User: An asparagine sits in a loop just past a helix on our target, the Holliday junction resolvase RuvC from Spirochaetota. A nanobody is modelled against that patch.

Target: MIPVLGIDPGLAHAGWGIILHDGMRSRYVAHGVIKTDSKSPMTDRLLCLYEELGRVIKEYNPVTAGIETLYFAKNVSSAMPVAEARGALILCMAKHHLTVGEYTPLQIKQAVVGTGRADKHQVQSMVALLLKLKDVPRPDHAADALAAALCHAHSGGLS

Starting nanobody: QVQLQESGGGLVQPGGSLRLSCAASGDTSDIYLMGWYRQSPGKQRELVATINILGVTRHVYSVKGRFTISRENAKNAWYLQMNSLKPEDTGVYYCHAKVVEKPSSWGQGTQVTVSS

Modelled complex:
């Protein structure tokens, strides 16, 4: 079984999750959230994301990662900070030579729940079920990161 | 249960080298990540390096280029080659194994002292 990283990008909160996968089965390892200070300059916040994810990568040594593709909603101005955070996280993964798969929300829902029409609660509940967890992982960003890791692992992102 | 035993620590002058060894015994088939941590006096235990079952290595910035983690699959062993040692590398070095669906296993630690 090899470690697979999942990322739920965000500037204030970036979720990460680690699972093990052997081509058929997935097992839970760890999850967390990187928090940045909204009162800090953007450069410091992006550096925090980069450095903290680097520590996770060194500790768990994943070789591949799944990340949600940025999906534009009606409010472009709220999407820009997420895009900047996403760029810093992808750069970190590239620096550590991870192969990175990108997935739409629809792809993640389809892979985890079996339908692209699933809501967030259904996705998070299925993450807990698939990883044999007692409760839905908290905070929500971490559960979403584990969903991205599961999506990537089952999409053959290990090849 | 996985049992880990370190060897190779000691006293060395700045600029010197040491090679730490970790031998794993017991239920070693479920180990998926092997590593080295260290604890300097008055500080928390910190990561030094990891190696996975595919042989991919990662090192923390403070030791990159000086320390090299490696493994020997047939012996259930992994190593830390420490070159260009500095006084700030002084501490107790622990080998560590992450095990599928079980708590991590730790060695008892080996002292490394870098002093003139």
């Amino acid at each position: 079984m090899i470690p697979v990283l999942g990322i739920d990008p965000g500037l204030a909160h970036a979720g990460w999750g680690i699972i093990l996968h052997d081509g058929m089965r997935s097992r839970y390892v760890a999850h967390g959230v990187i928090k940045t200070d909204s009162k800090s300059p953007m450069t410091d916040r992006l550096l925090c994301l980069y450095e903290e994810l680097g520590r996770v990568i060194k500790e768990y040594n994943p070789v591949t990662a799944g990340i949600e593709t940025l999906y534009f909603a009606k409010n472009v101005s709220s999407a820009m900070p997420v895009a900047e955070a996403r760029g810093a996280l992808i750069l970190c993964m590239a620096k550590h030579h991870l192969t990175v798969g990108e997935y739409t929300p629809l792809q993640i829902k389809q892979a985890v729940v079996g339908t692209g029409r699933a809501d967030k609660h259904q996705v998070q509940s299925m993450v807990a079920l698939l990883l044999k967890l007692k409760d839905v992982p908290r905070p929500d960003h971490a559960a979403d990161a584990l969903a991205a890791a599961l999506c990537h692992a089952h999409s053959g992102g290990l090849s | 249960q996985v049992q880990l035993q370190e060897s190779g620590g000691g006293l060395v002058q700045p600029g010197g080298s040491l090679r730490l060894s970790c031998a794993a015994s017991g239920d070693t088939s479920d180990i998926y990540l092997m590593g080295w941590y260290r604890q300097s006096p008055g500080k928390q235990r910190e990561l030094v390096a990891t190696i996975n079952i595919l042989g991919v290595t990662r090192h923390v910035y403070s030791v990159k280029g000086r320390f090299t983690i490696s493994r020997e699959n047939a012996k259930n062993a992994w190593y830390l080659q420490m070159n260009s040692l500095k006084p700030e590398d002084t501490g107790v070095y622990y080998c560590h194994a992450k095990v599928v669906e079980k708590p991590s296993s730790w060695g008892q630690g080996t002292q490394v002292t870098v002093s003139s």

How do they meet?

Model: The nanobody's CDR2 surrounds that asparagine, target Asn61, while CDR1 and CDR3 reach the adjoining helix and strands. Numbering is sequential along each chain, not by an antibody scheme, and mutations always refer to the nanobody. The structures and binding effects here are a prediction model's plausible estimates, and none is measured.

User: Start with I53Y and E101Q. Ile53 in CDR2 grazes target Met1, and Glu101 in CDR3 forms a salt bridge with target Arg27. What happens?

Model: The pair is strongly disfavored by the calculation, which finds no reliable pose. Tyrosine's bulk or the lost charge could be responsible. The starting sequence remains the working design.

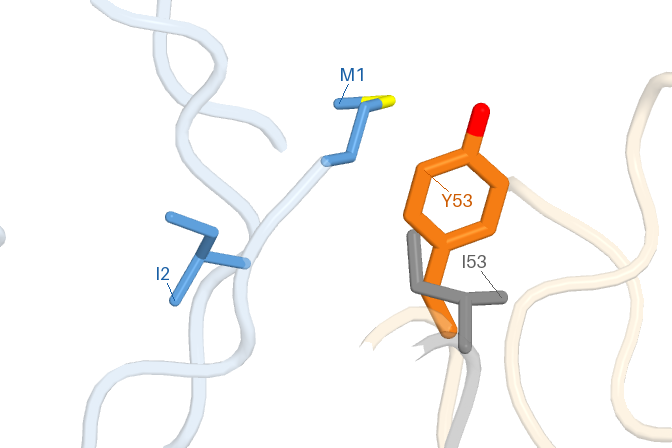
I53Y beside target Met1 and Ile2, with the old side chain gray, the new one orange and target residues blue. Each close-up shows one of several predicted models, with close polar atoms joined by dashes; the text follows the consensus of the predictions, so the two can differ.

User: What about Y32F and K102S? Tyr32 in CDR1 rests on target Leu20 and Val29, while Lys102 in CDR3 has no lasting contact.

Model: This step is predicted to improve binding greatly and becomes the working design. Phe32 keeps the same partners, and Ser102 stays clear. Binder Val100 gains target Arg27, while binder Val56 loses target Val63. Dropping a hydroxyl may suit the hydrophobic patch, though either mutation could contribute.

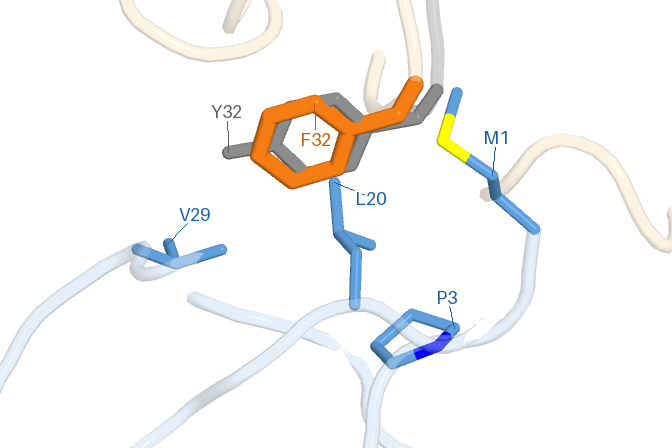
Y32F with target Met1, Pro3, Leu20 and Val29.

User: Next come N52L and K98W. Asn52 in CDR2 hydrogen-bonds to target Asn61. Lys98 in CDR3 pairs with target Glu59 and leans on Tyr60.

Model: The variant badly underperforms in silico, with no dependable placement. Leucine cannot make side-chain hydrogen bonds, and tryptophan may crowd the helix.

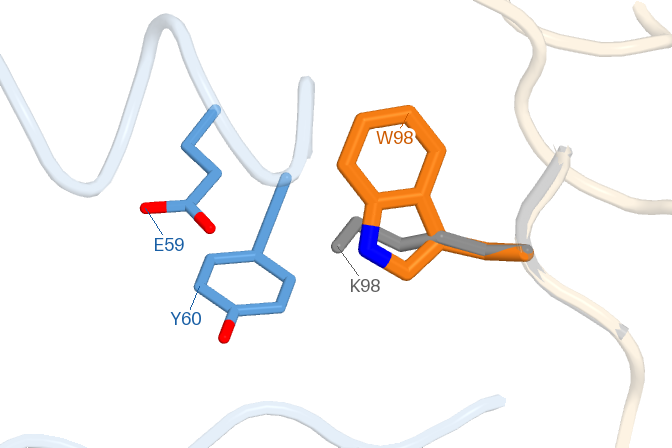
K98W overlaid on the earlier pose, near target Glu59 and Tyr60.

User: And F32L, L54A and E101R? Phe32 touches target Leu20 and Val29, Leu54 in CDR2 touches target Val63, and Glu101 pairs with target Arg27.

Model: Together they are predicted to impair binding severely, leaving the pose uncertain. Arginine may repel target Arg27, and alanine offers less hydrophobic surface, but no mutation can be singled out.

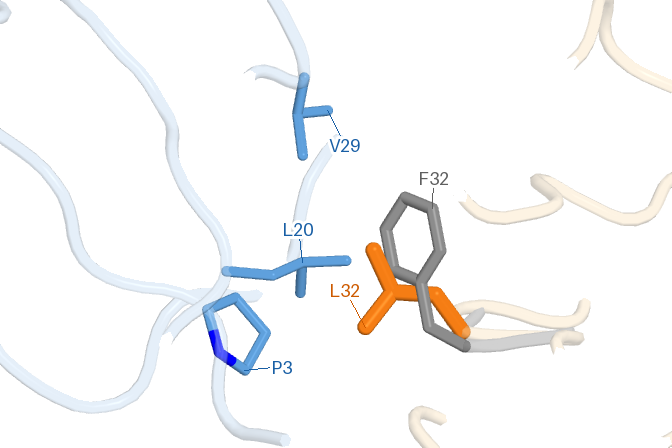
F32L overlaid on the earlier pose, near target Pro3, Leu20 and Val29.

User: How do L33V and V99I fare? Leu33 in CDR1 lies against target Tyr60 and Asn61. Val99 in CDR3 makes no steady contact.

Model: They outperform the working design in silico and are both kept. Val33 only brushes target Glu59, Tyr60 and Asn61, and Ile99 has no regular partner. Binder Val56 regains target Val63, and binder Lys98 now also packs against target Glu59. Smaller valine may let its neighbors settle closer.

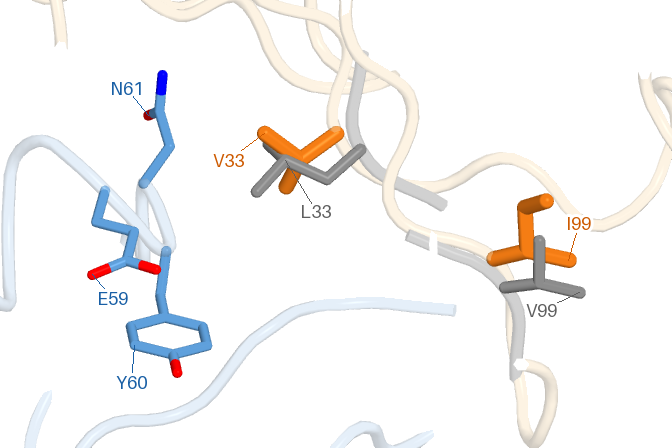
L33V and V99I with target Glu59, Tyr60 and Asn61.

User: Suppose we take K98L and E101G. Lys98 and Glu101 make salt bridges to target Glu59 and Arg27, respectively, and Lys98 also touches target Tyr60.

Model: Predicted binding is essentially unchanged, so the working design stays. Leu98 still meets target Tyr60, while Gly101 hardly reaches target Arg27. Both bridges seem dispensable here, perhaps because water competes well for exposed charges.

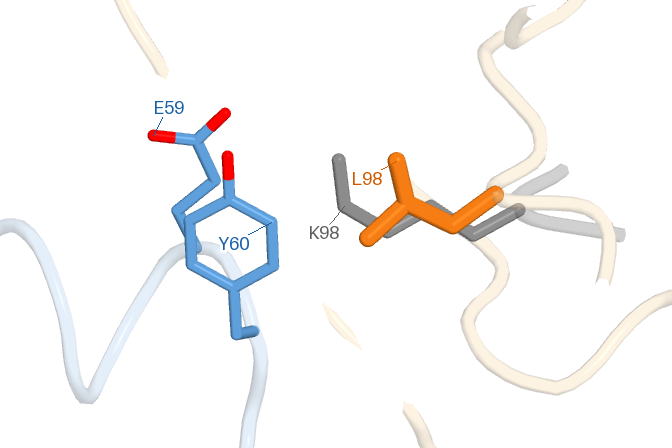
K98L beside target Glu59 and Tyr60.

User: Now T50E and H59E, both in CDR2. Thr50 hydrogen-bonds to target Asn61 and the Lys58 backbone, and touches target Glu59. Binder His59 skims target Lys58.

Model: The calculation heavily disfavors this step and settles on no clear pose. Glutamate at 50 probably disrupts threonine's short-range bonds and brings negative charge near target Glu59.

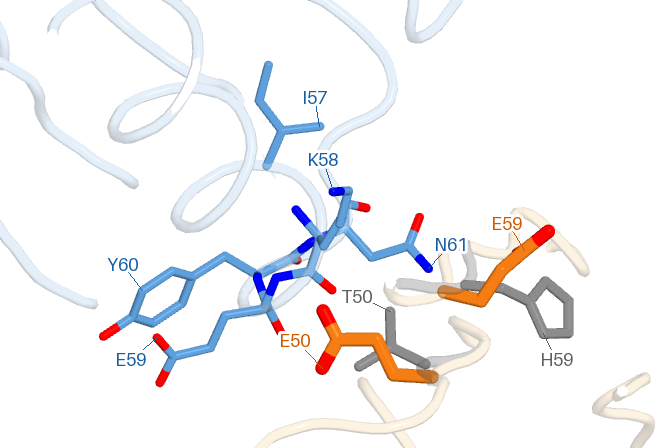
T50E and H59E overlaid on the earlier pose, along target Ile57 through Asn61.

User: What of R58G with E101Q? Binder Arg58 in CDR2 lies across target Ile57, Lys58 and Asn61, hydrogen-bonding to Asn61 and the backbones of Pro62 and His96. Glu101 pairs with target Arg27.

Model: Binding is predicted to be sharply impaired, and no convincing complex emerges. Since position 101 has tolerated glycine, losing arginine's network is the likelier cause.

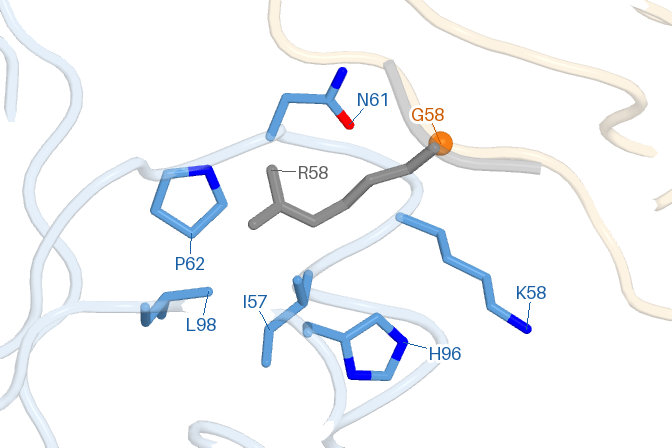
R58G with target Ile57, Lys58, Asn61, Pro62, His96 and Leu98.

User: Consider V33K and E101Y. Val33 lightly touches target Glu59, Tyr60 and Asn61, and Glu101 has its bridge to target Arg27.

Model: This pair underperforms by a wide margin in silico and cannot be placed reliably. Lysine may be too long and charged for position 33, although the tyrosine could also interfere.

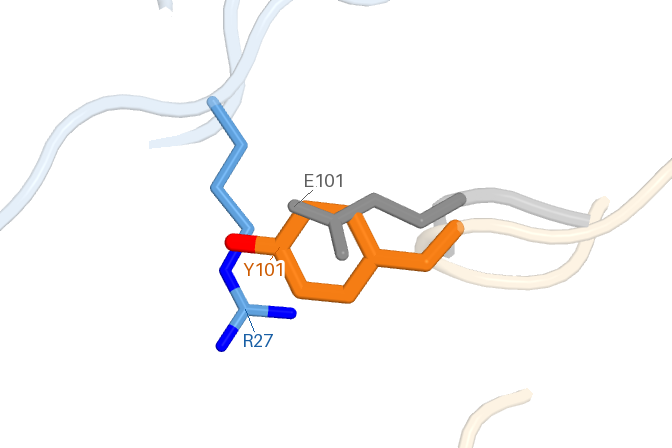
E101Y overlaid on the earlier pose, beside target Arg27.

User: How about T50I and K98D? Thr50 bonds to target Lys58 and Asn61, while Lys98 contacts target Glu59 and Tyr60.

Model: They are strongly disfavored by the calculation, with no trustworthy pose. Isoleucine is branched like threonine but lacks its hydroxyl, and aspartate may repel target Glu59.

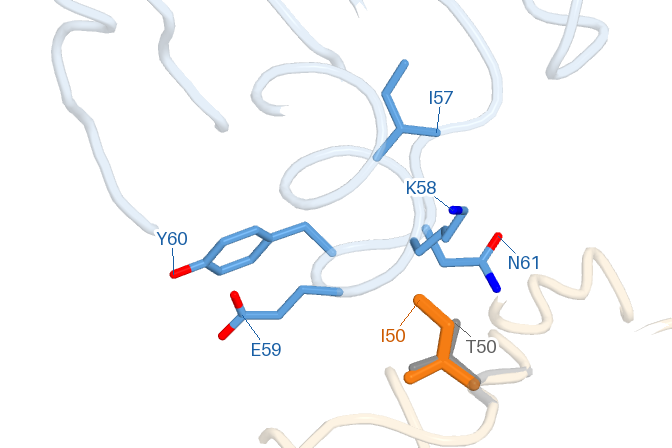
T50I overlaid on the earlier pose, along target Ile57 through Asn61.

User: Then T57N and R58S. Thr57 in CDR2 just reaches target Asn61, and Arg58 bonds to target Asn61, Pro62 and His96.

Model: The step is predicted to impair binding greatly. Asn57 still grazes target Asn61, but Ser58 touches only target Lys58. Binder Asn52 also loses a hydrogen bond to target Asn61, and binder Val56 leaves target Val63. Serine seems too short to replace arginine, which may help seat the whole loop.

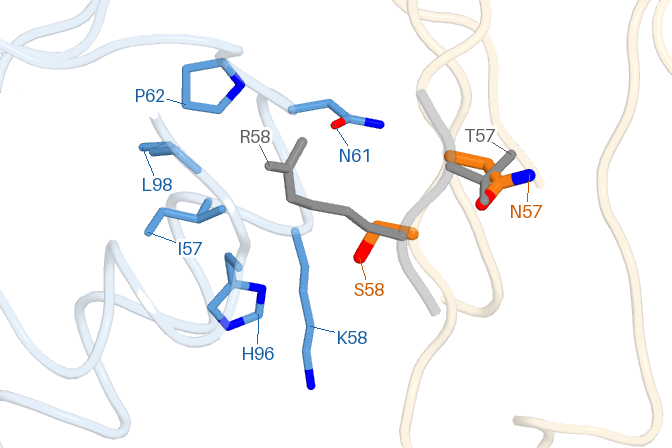
R58S and T57N with target Ile57, Lys58, Asn61, Pro62, His96 and Leu98.

User: What do N52A, V56S and R58Q do? All three original residues hydrogen-bond to target Asn61, Val56 through its backbone. Val56 also touches target Val63.

Model: In silico, the trio underperforms badly. Ser56 adds a bond to target Asn61, but Ala52 and Gln58 make only packing contacts. Binder Ser56 and Leu54 lose target Val63, binder Ile53 loses target Met1, and framework Leu47 loses target Glu59. The new bond apparently cannot compensate.

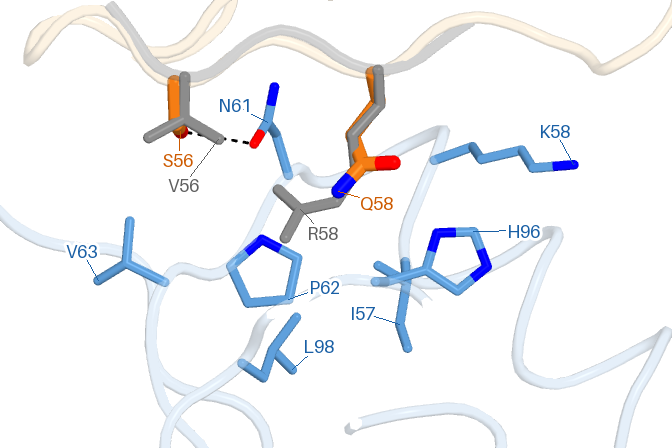
R58Q and V56S with target Ile57, Lys58, Asn61, Pro62, Val63 and His96.

User: Take V33H, V56N and R58Y. Val33 brushes the target around Tyr60, Val56 meets target Asn61 and Val63, and Arg58 spans target Ile57, Asn61, Pro62 and His96.

Model: The calculation disfavors them heavily and leaves the pose unresolved. Tyrosine cannot reproduce arginine's array of hydrogen-bond donors, though the other mutations may share the cost.

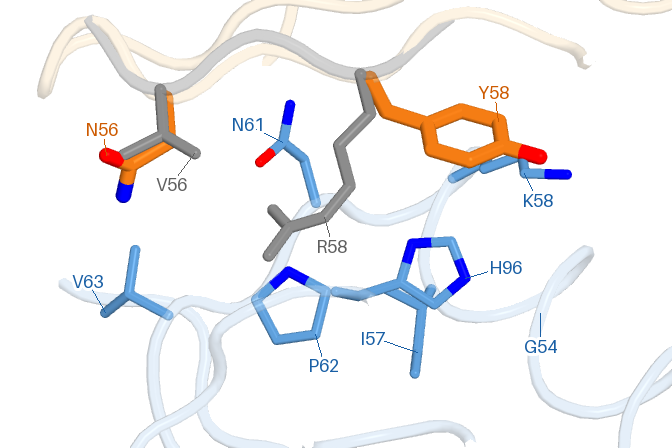
R58Y and V56N overlaid on the earlier pose, near target Ile57, Asn61, Val63 and His96.

User: And F32L, G55N and K98L? Phe32 sits on target Leu20 and Val29, Gly55 in CDR2 has no steady partner, and Lys98 contacts target Glu59 and Tyr60.

Model: This combination is favored by the calculation and becomes the working design. Leu32 keeps both partners, Leu98 keeps target Tyr60, and Asn55 stays free. Binder Asp30 gains a salt bridge to target Arg27, and binder Val33 settles against target Tyr60 and Asn61. Binder Leu47 loses target Glu59, and binder Val100 loses target Leu20. CDR1 may fit more closely, but the credit cannot be divided.

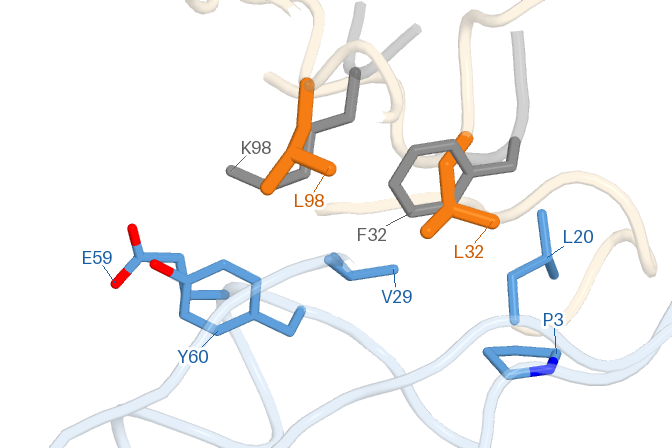
F32L and K98L with target Pro3, Leu20, Val29, Glu59 and Tyr60.

User: What follows from N52H and V100W? Asn52 bonds to target Asn61, including its backbone, and Val100 in CDR3 touches target Arg27.

Model: Predicted binding is severely impaired, with no credible pose. Histidine may miss asparagine's bonding geometry, and tryptophan may be too large.

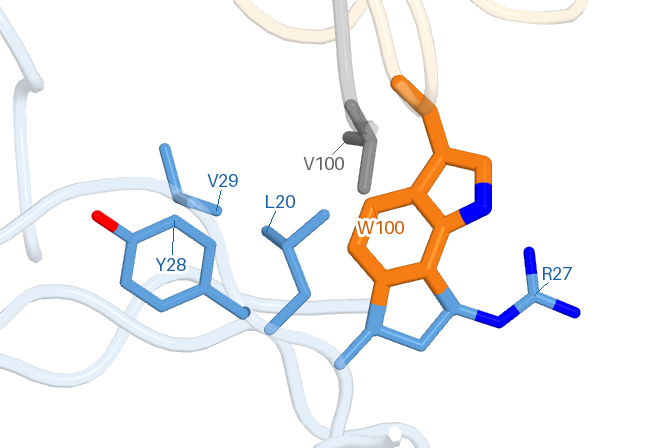
V100W with target Leu20, Arg27, Tyr28 and Val29.

User: Try V33H and T50H. Val33 rests against target Tyr60 and Asn61, and Thr50 bonds to target Lys58 and Asn61.

Model: The variant greatly underperforms in silico and has no well-defined placement. Two rings replacing small side chains probably crowd the end of the target's helix.

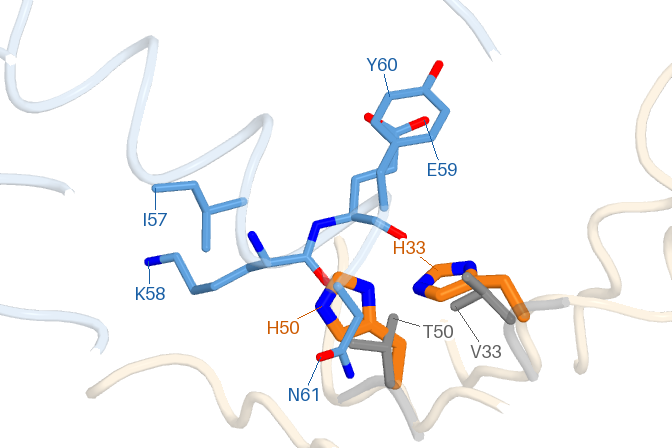
T50H and V33H overlaid on the earlier pose, along target Ile57 through Asn61.

User: How about L32Y, V33K and E101Y? Leu32 touches target Leu20 and Val29, Val33 touches target Tyr60 and Asn61, and Glu101 pairs with target Arg27.

Model: These are strongly disfavored by the calculation, without a reliable pose. The starting design accommodates Tyr32, so suspicion falls on V33K and E101Y, which also fare poorly as a pair.

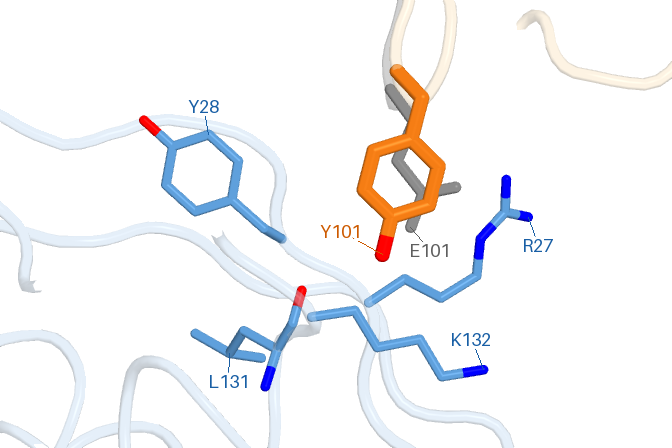
E101Y overlaid on the earlier pose, near target Arg27, Tyr28, Leu131 and Lys132.

User: And N52Q with L54I? Asn52 bonds to target Asn61, and Leu54 rests on target Val63.

Model: Though conservative, they are predicted to impair binding sharply, and the pose is uncertain. Glutamine's extra carbon may misplace the amide, or isoleucine's branching may strain the loop.

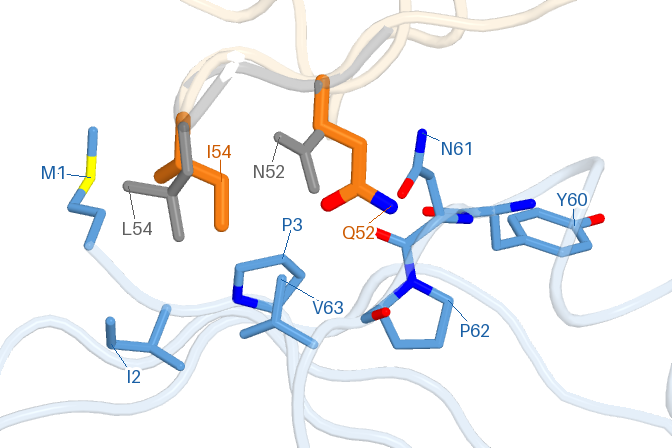
N52Q and L54I overlaid on the earlier pose, near target Met1 through Pro3 and Tyr60 through Val63.

User: Which design comes out best overall?

Model: The one carrying Y32L, L33V, G55N, K98L, V99I and K102S relative to the start. It far outperforms the original in silico, and its interface is confidently predicted.

Final nanobody: QVQLQESGGGLVQPGGSLRLSCAASGDTSDILVMGWYRQSPGKQRELVATINILNVTRHVYSVKGRFTISRENAKNAWYLQMNSLKPEDTGVYYCHALIVESPSSWGQGTQVTVSS

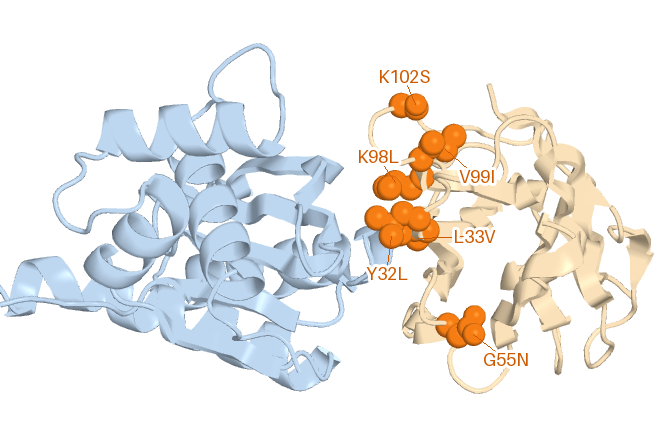
The final complex, with the target pale blue, the nanobody pale orange and side chains differing from the start as orange spheres.

User: So what does this target want from a binder?

Model: The predictions favor keeping binder Thr50, Asn52 and Arg58, with the Val56 backbone, hydrogen-bonded around target Asn61. Thr50 and Arg58 also reach the target backbone at Lys58, Pro62 and His96. Every variant replacing Thr50, Asn52 or Arg58 fares much worse, though always alongside other mutations.

Around that polar core, they favor nonpolar side chains: leucine or phenylalanine at binder 32 for target Leu20 and Val29, valine at 33 and leucine at 98 for target Tyr60, and Leu54 and Val56 for target Val63. Binder Asp30 and Glu101 complement target Arg27, although the Glu101 bridge appears optional, as does a bridge to target Glu59.

The predictions argue against lysine or histidine at binder 33, acids at 50 or 98, and large rings at 53, 98, 100 or 101, with the caution that none of these is tested alone.